The target is lipid-A-disaccharide synthase from Spartobacteria.

Target sequence: MTIYFVAGEVSADNHGAALMRSLRELDGELHFVGRGGPQMKEAAGEQFKNWISEAAVLGLWEVLRKYGYFREQFHEAVQEIRESKPDAVVLIDYPGFNLRLARALRTQARQQKVIYYISPQVWAWNRGRIKRMAHFIDLVLCIFPFEVDLYNQAGLRALFVGHSMIERLQGGKSIRSAIQI

Starting minibinder: SAAAAEAARRRERYLTSVLRRHAKGDPDVPDSEAVRVIEDYLEKDPDAPPGIRRELRELIDFLQQ

A model of the two together, with the target as the first chain:
């Protein structure tokens, strides 16, 4: 069976390529022809025309657009914290954004308590990283017990709080205590 | 030429791949590696659209602050 595709822009190329892969999982004898971008050409093979000549450039545009949104949200968060002057900032996972935010907040005249909840598990094994984090994070709330000792031994205060309903109550108590410090 | 165009596409795909990994927080792509790869691309690919080049320079500035 032969299916002819026409995709004229990057979003359609991405959707078309995903559709082609799904169709091949159902029927490996499908023949895809037509025109689209580089993602669909990679999925379809030699006979498929990449007519979106800017498609590789458009792929980079998509990544850079995501970075632009990330930068916009970051600057808004910094400004909102500066204006609202919270007593504490709770950063939940998402280290690419939240570590940068914690560092940026440390340069402000007002020093909020900065609490990090749900850290990447591998951080606890890197003493040098923990020491750098201690410059701009006041408390780590850990979901694994082994992390607590590794953080504390490296000079960053940490408490075990877990994920369960009972452990969420412990997390709330720990945040309140850090604010009072 | 076809070879030069293919080389340019390979460089851009590599840059795109590195930036996607960096955005996901890949520990093998710290800020310094992302900056290095961007700077290398900007030096070696003068044919990149001015908008792309501007956004890449803005990203470097953000990552280095």
């Amino acid at each position: 069976m032969t299916i002819y595709f026409v995709a004229g822009e990057v979003s359609a190329d991405n959707h078309g390529a995903a559709l082609m892969r799904s169709l091949r999982e159902l029927d490996g004898e499908l023949h895809f022809v037509g025109r689209g971008g580089p993602q669909m050409k990679e999925a379809a093979g030699e006979q498929f025309k990449n007519w979106i000549s800017e498609a590789a450039v458009l792929g980079l545009w998509e990544v850079l657009r995501k970075y632009g949104y990330f930068r916009e949200q970051f600057h808004e968060a910094v400004q909102e914290i500066r204006e609202s002057k919270p007593d504490a900032v709770v950063l939940i996972d998402y280290p690419g954004f939240n570590l940068r935010l914690a560092r940026a907040l440390r340069t402000q005249a007002r020093q909020q308590k900065v609490i990090y909840y749900i850290s990447p598990q591998v951080w606890a094994w890197n003493r040098g990283r923990i020491k750098r984090m201690a410059h701009f994070i006041d408390l780590v709330l850990c979901i694994f017990p082994f992390e607590v000792d590794l953080y504390n031994q490296a000079g960053l205060r940490a408490l075990f709080v877990g994920h369960s309903m009972i452990e969420r109550l412990q997390g709330g108590k720990s945040i309140r205590s850090a604010i009072q410090i | 030429s076809a070879a030069a165009a293919e080389a340019a596409r390979r460089r851009e795909r590599y840059l795109t791949s590195v930036l996607r990994r960096h955005a996901k927080g890949d520990p093998d792509v710290p800020d310094s590696e992302a900056v290095r790869v961007i700077e290398d691309y900007l030096e070696k690919d003068p044919d990149a659209p001015p908008g792309i080049r501007r956004e890449l320079r803005e990203l470097i500035d953000f990552l280095q602050q």

All structures and outcomes described here are computed predictions, and none comes from an experiment.

## Mutant 1

What does L19->F do in the binder's first helix? Predicted binding falls sharply, so the starting sequence remains the working design. L19 rests against target V63 and Y67, with a backbone hydrogen bond to Y67. The mutant cannot be placed reliably, which suggests that the ring is too bulky here.

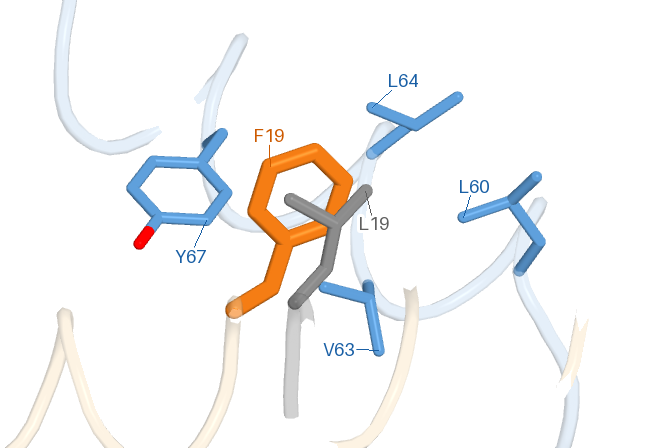
L19->F near target L60, V63, L64 and Y67, with the old side chain gray, the new one orange and target residues blue. The close-ups each come from a single predicted structure, whose polar contacts are dashed; only those that persist from model to model count as bonds in the text.

## Mutant 2

How does A23->M/E55->M, in the first and third helices, fare? Predicted binding is essentially unchanged, and neither mutation is kept. M23 retains alanine's contacts with target Y67 and adds K66. M55 still lies against target W61 and L64 but cannot form glutamate's salt bridge to R71. A gain and a loss may cancel.

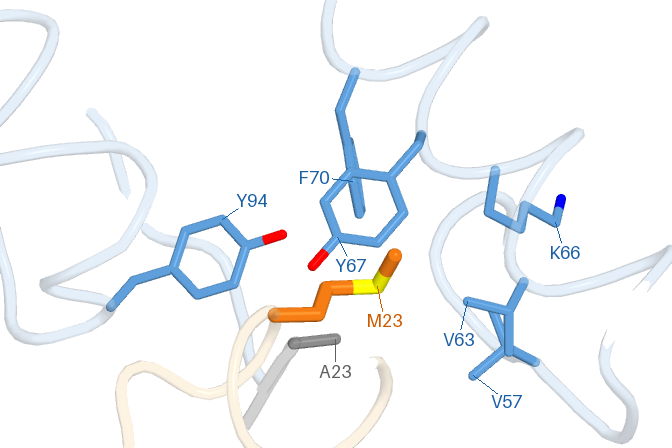
A23->M among target V63, K66, Y67 and F70.

## Mutant 3

Does P49->D/G51->A, where a loop leads into the third helix, make a difference? It performs about as well as the working design in silico and is set aside. D49 grazes target W61, where proline has no lasting contact, and A51 meets that ring more fully than glycine. Binder I52, however, loses touch with target L64.

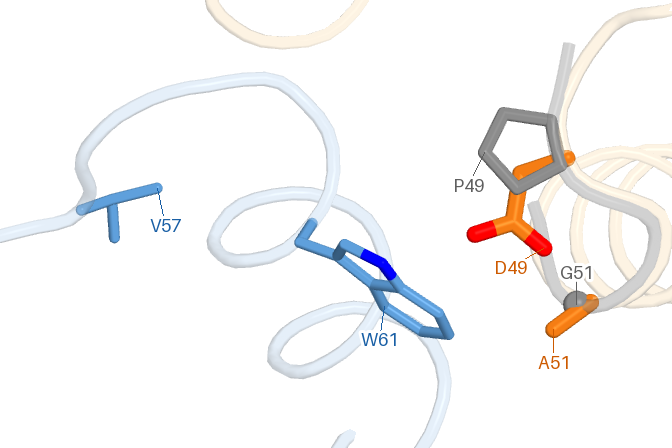
P49->D/G51->A beside target V57 and W61.

## Mutant 4

What about a larger side chain, G51->L, alone? This mutant is expected to bind about equally well, so glycine stays. Leucine turns a glancing contact with target W61 into a substantial one, and binder H22 gains a hydrogen bond to target R100. Covering more of W61 seems to bring little.

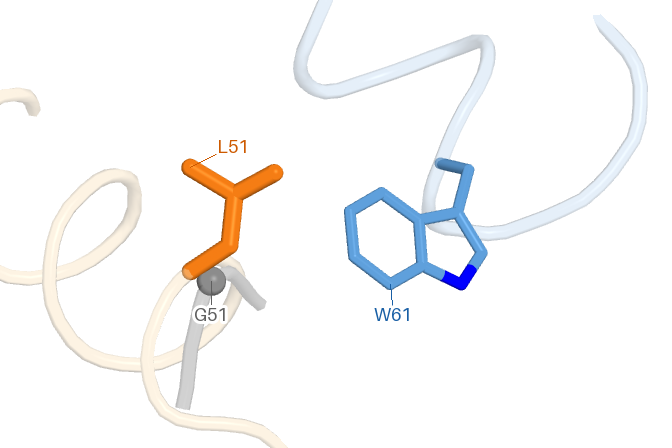
G51->L next to target W61.

## Mutant 5

What follows from E12->V in the first helix? It is predicted to stabilize the complex, and the mutant becomes the working design. Glutamate lies against target L60, whereas valine touches both L60 and A56. A small hydrophobic side chain probably suits this nonpolar patch better than a charged one that prefers water.

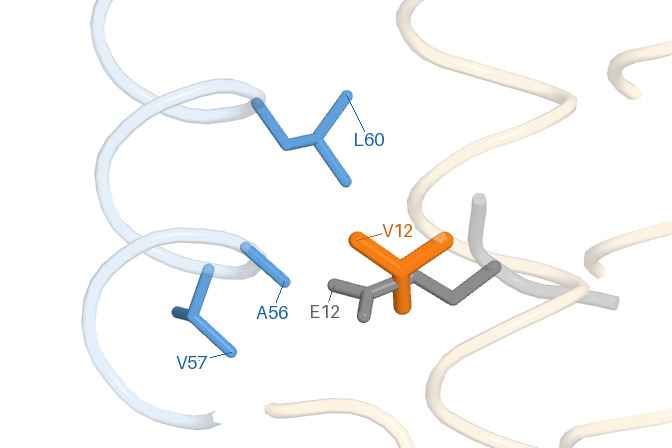
E12->V facing target A56, V57 and L60.

## Mutant 6

How does the new working design respond to L19->F/G51->W? The pair is predicted to destabilize the complex severely and is dropped. No dependable arrangement emerges to compare with L19 against target V63 and Y67, or G51 near W61. Since L19->F does similar damage alone, the tryptophan need not be to blame.

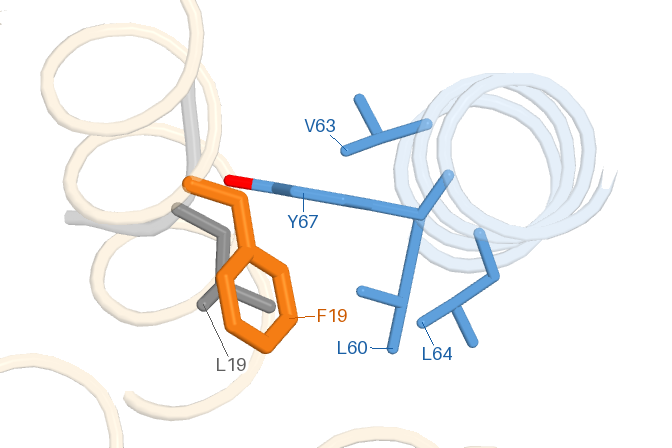
L19->F with target L60, V63, L64 and Y67.

## Mutant 7

What happens with H22->S/A23->M, late in the first helix? Predicted binding improves, and both mutations join the working design. Serine preserves histidine's hydrogen bond to target Y67 and also bonds to R100. Methionine trades alanine's backbone bond to Y67 for contact with target K66, Y67 and F70, whose rings suit a flexible nonpolar chain.

Binder L19 loses its hold on target Y67, but binder T16 reaches V63, P27 reaches W123, and the K24 backbone bonds to that of G96. A23->M brings no net gain in mutant 2, so the credit here belongs to the pair.

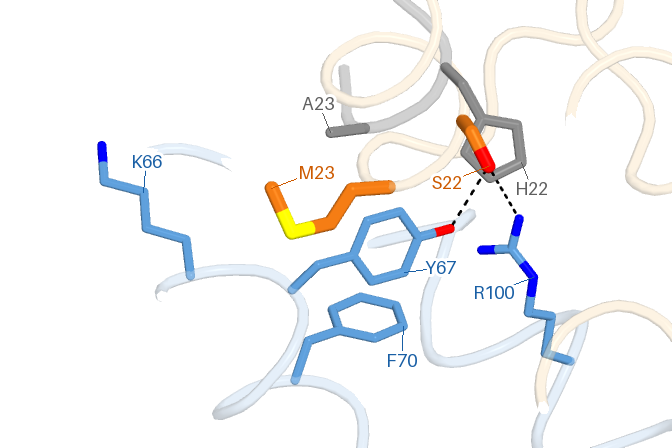
H22->S/A23->M amid target K66, Y67, F70 and R100.

## Mutant 8

Does E6->W/L19->V, both in the first helix, shift the balance? Predicted binding holds steady, and neither is adopted. E6 only skims the target, while W6 lies against its V10, P38 and I52 and hydrogen-bonds to D13. V19 keeps target V63 and adds Y67, so a smaller aliphatic residue appears tolerable. Lost packing of binder S22 with target Y67, and of P27 with W123, may offset the gains.

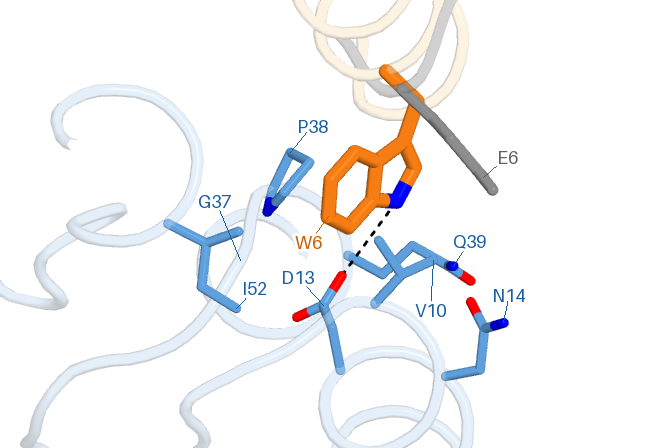
E6->W near target V10, D13, P38 and I52.

## Mutant 9

Where does A2->M/I52->L lead? It ties with the working design in silico and is left behind. Near the binder's N-terminus, M2 touches target Q39 and E42 but lacks alanine's backbone bond to E42. In the third helix, L52 keeps target L60 and W61 while giving up L64. These modest exchanges seem to matter little.

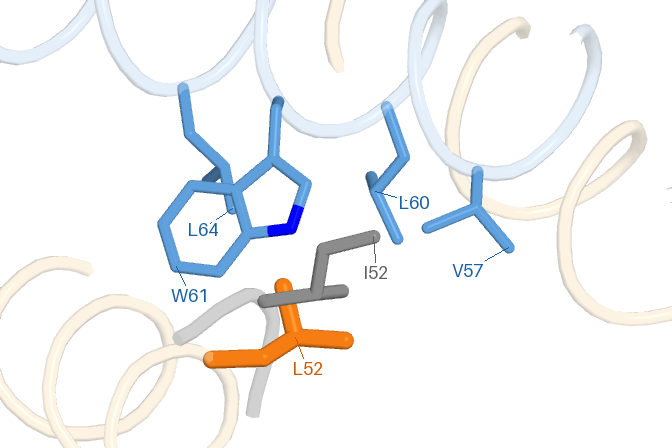
Binder I52->L beside target V57, L60, W61 and L64.

## Mutant 10

What is the effect of L15->N/L59->F, in the first and third helices? The mutant is expected to be a far weaker binder and is discarded. L15 normally meets target L60, and L59 meets Y67, but the mutant has no convincing bound position. A polar amide at a greasy contact, a crowding ring, or both could be responsible.

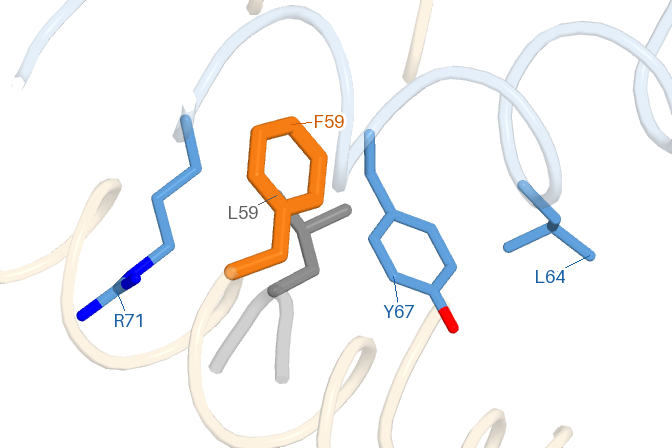
L59->F near target L64, Y67 and R71.

## Mutant 11

What comes of replacing two first-helix arginines, R9->T/R13->W? This mutant outperforms the working design in silico and takes its place. Both arginines merely brush the target. T9 instead hydrogen-bonds to target S53, and W13 covers E9, V10 and A56. Binder E6 and R10 also settle against target V10, with E6 bonding to N14, although binder D28 loses its salt bridge to R129. Together, the mutations appear to seat this stretch of helix more snugly.

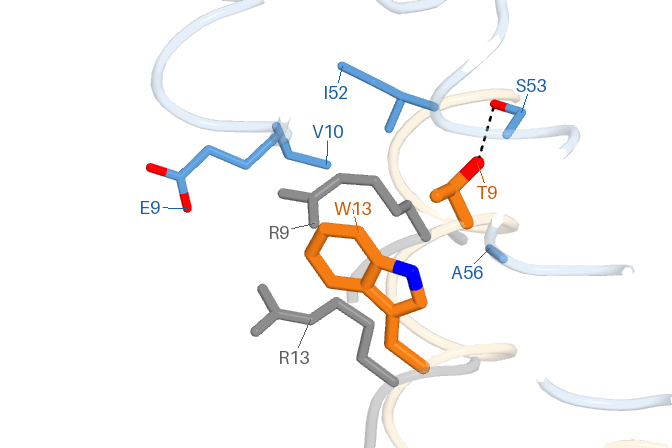
R9->T/R13->W facing target E9, V10, I52, S53 and A56.

## Mutant 12

How does A5->L/D31->T, in the first and second helices, compare? Predicted binding is reduced, so the working design stands. L5 touches target P38 just as alanine does. T31 replaces aspartate's salt bridges to target R100 and R103 with a hydrogen bond to R100. Binder S22 also loses its backbone bond to R100, and T16 leaves target V63. These losses may collectively outweigh new backbone bonds to target Y67, but neither mutation can be singled out.

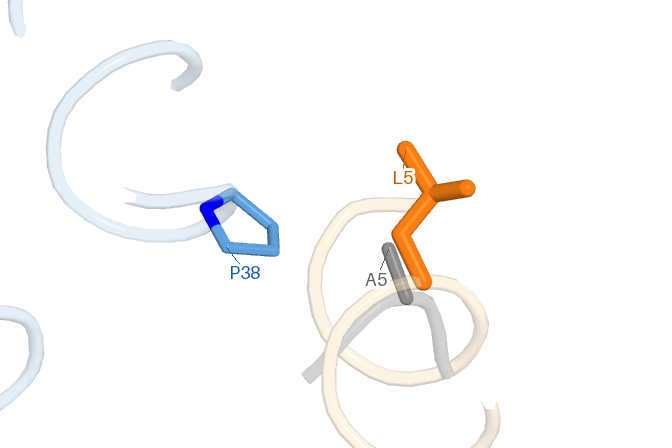
A5->L next to target P38.

## Mutant 13

Does adding a charge midway along the first helix, T16->D, matter? Predicted binding hardly moves, and threonine is retained. T16 sits against target L60 and V63, which aspartate only grazes. Binder R20 comes close to the similarly charged target K66, while binder D28 regains its salt bridge to R129. The contacts do not clearly explain the even result.

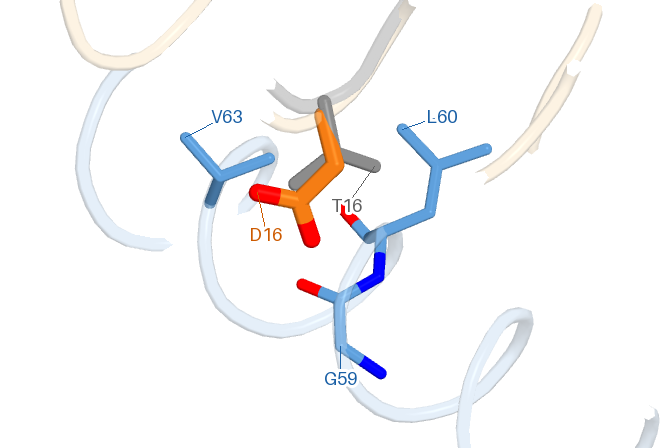
T16->D beside target G59, L60 and V63.

## Mutant 14

What if the end of the first helix changes again, through S22->E/M23->L? The mutant underperforms badly in silico and is not kept. S22 bonds to target Y67 and R100, and M23 spans K66, Y67 and F70, but their replacements yield no trustworthy complex. Although glutamate could in principle pair with R100, its length or leucine's branching may fit poorly.

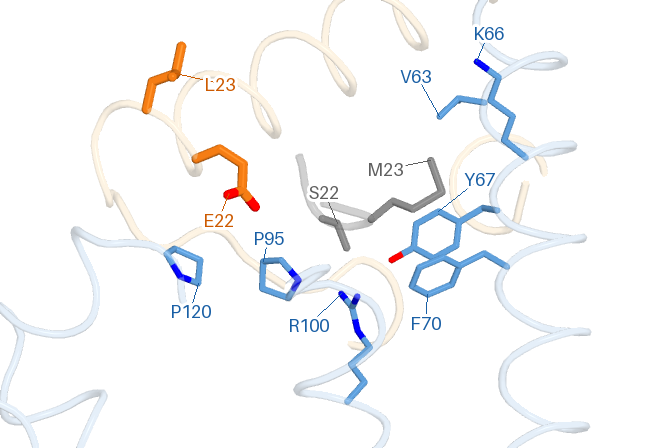
S22->E/M23->L, overlaid on the earlier design's pose, with target K66, Y67, F70 and R100.

## Mutant 15

How does W13->F/D31->S turn out? It is expected to bind much like the working design, which stays. F13 keeps target V10 and A56 and exchanges E9 for I52, so a smaller ring seems to serve. S31 hydrogen-bonds to target R100 in place of the salt bridges to R100 and R103. Losing those bridges is therefore unlikely to explain mutant 12 by itself.

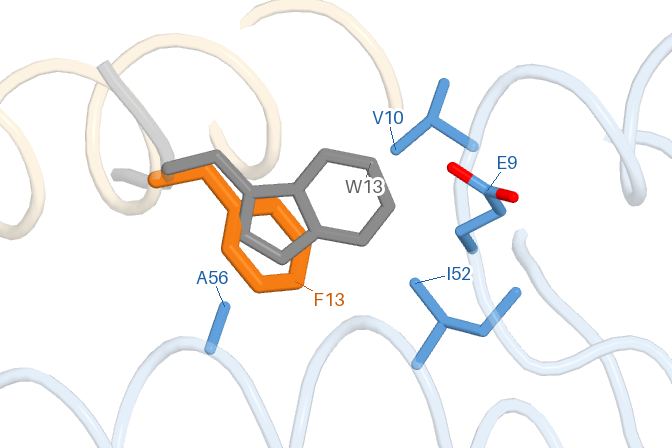
W13->F near target E9, V10, I52 and A56.

## Mutant 16

What does L59->G/F62->L do to the third helix? It is predicted to destabilize the complex greatly and is rejected. L59 leans on target Y67, and F62 nestles among Y67, F70, R71, F74, H75 and R100. The mutant's placement is too uncertain to assign contacts. Smaller side chains probably leave this aromatic surface poorly covered, and glycine may also loosen the helix.

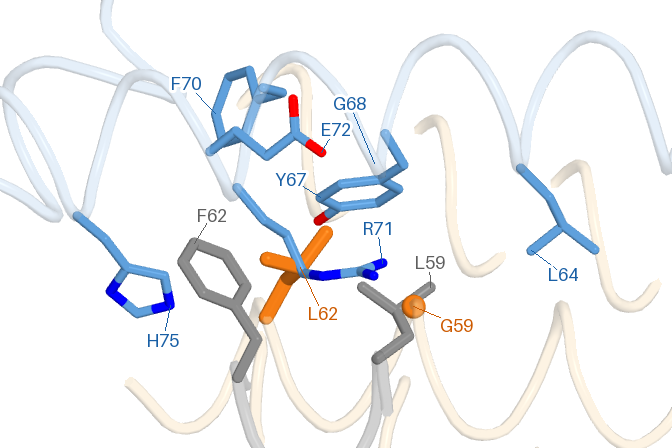
L59->G/F62->L, overlaid on the earlier design's pose, with target L64, Y67, F70, R71 and H75.

## Mutant 17

Does G51->F/Q65->N, in the third helix and at the C-terminus, alter the picture? Predicted binding stays about level, and neither mutation is taken up. F51 lies against target W61, which glycine scarcely reaches, while N65 gives up glutamine's faint contact with target F74 and H75. Once more, extra contact with W61 shows no evident benefit.

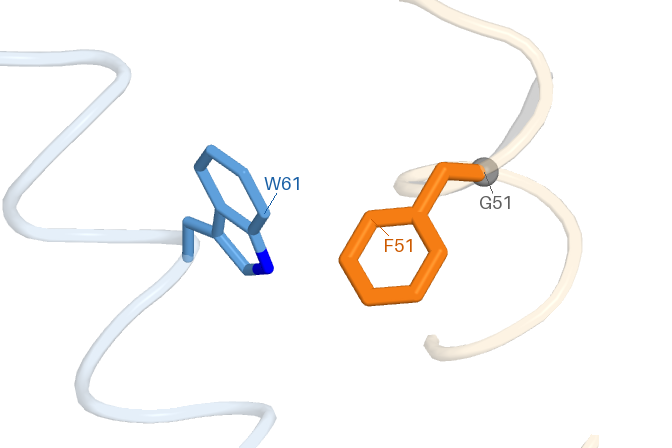
G51->F beside target W61.

## What the predictions favor

The best design overall is mutant 11, which carries R9->T/E12->V/R13->W/H22->S/A23->M. It is expected to be a much stronger binder than the start, and its interface is modelled with confidence.

Final sequence: SAAAAEAATRRVWYLTSVLRRSMKGDPDVPDSEAVRVIEDYLEKDPDAPPGIRRELRELIDFLQQ

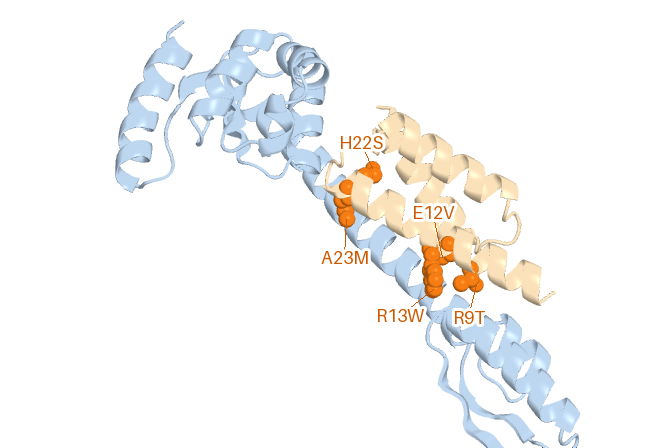
The whole final complex, with the target pale blue, the binder pale orange and side chains that differ from the start as orange spheres.

The predictions favor a hydrophobic face along the target helix running from L60 to F74. Binder L15, L19, I52, L56 and L59 supply aliphatic side chains, and F62 supplies a broadly contacting ring. A small nonpolar residue at binder position 12, against target A56 and L60, is the only gain traced to a single mutation.

Around that core, two binder pairs are favored. One is a short hydrogen-bonding residue at 9, facing target S53, with an aromatic at 13 over V10 and A56. The other is serine at 22, bonding to target Y67 and R100, with methionine at 23. Binder E55 and E58 pair with target R71, and D31 with R100 and R103, though the charges at 31 and 55 can be lost without a net predicted cost in some combinations.

Enlarging binder position 51 offers no predicted advantage. The clearest thing to avoid is phenylalanine at 19. The predictions also weigh heavily against L15->N/L59->F, S22->E/M23->L and L59->G/F62->L, and less heavily against A5->L/D31->T, each judged only as a pair.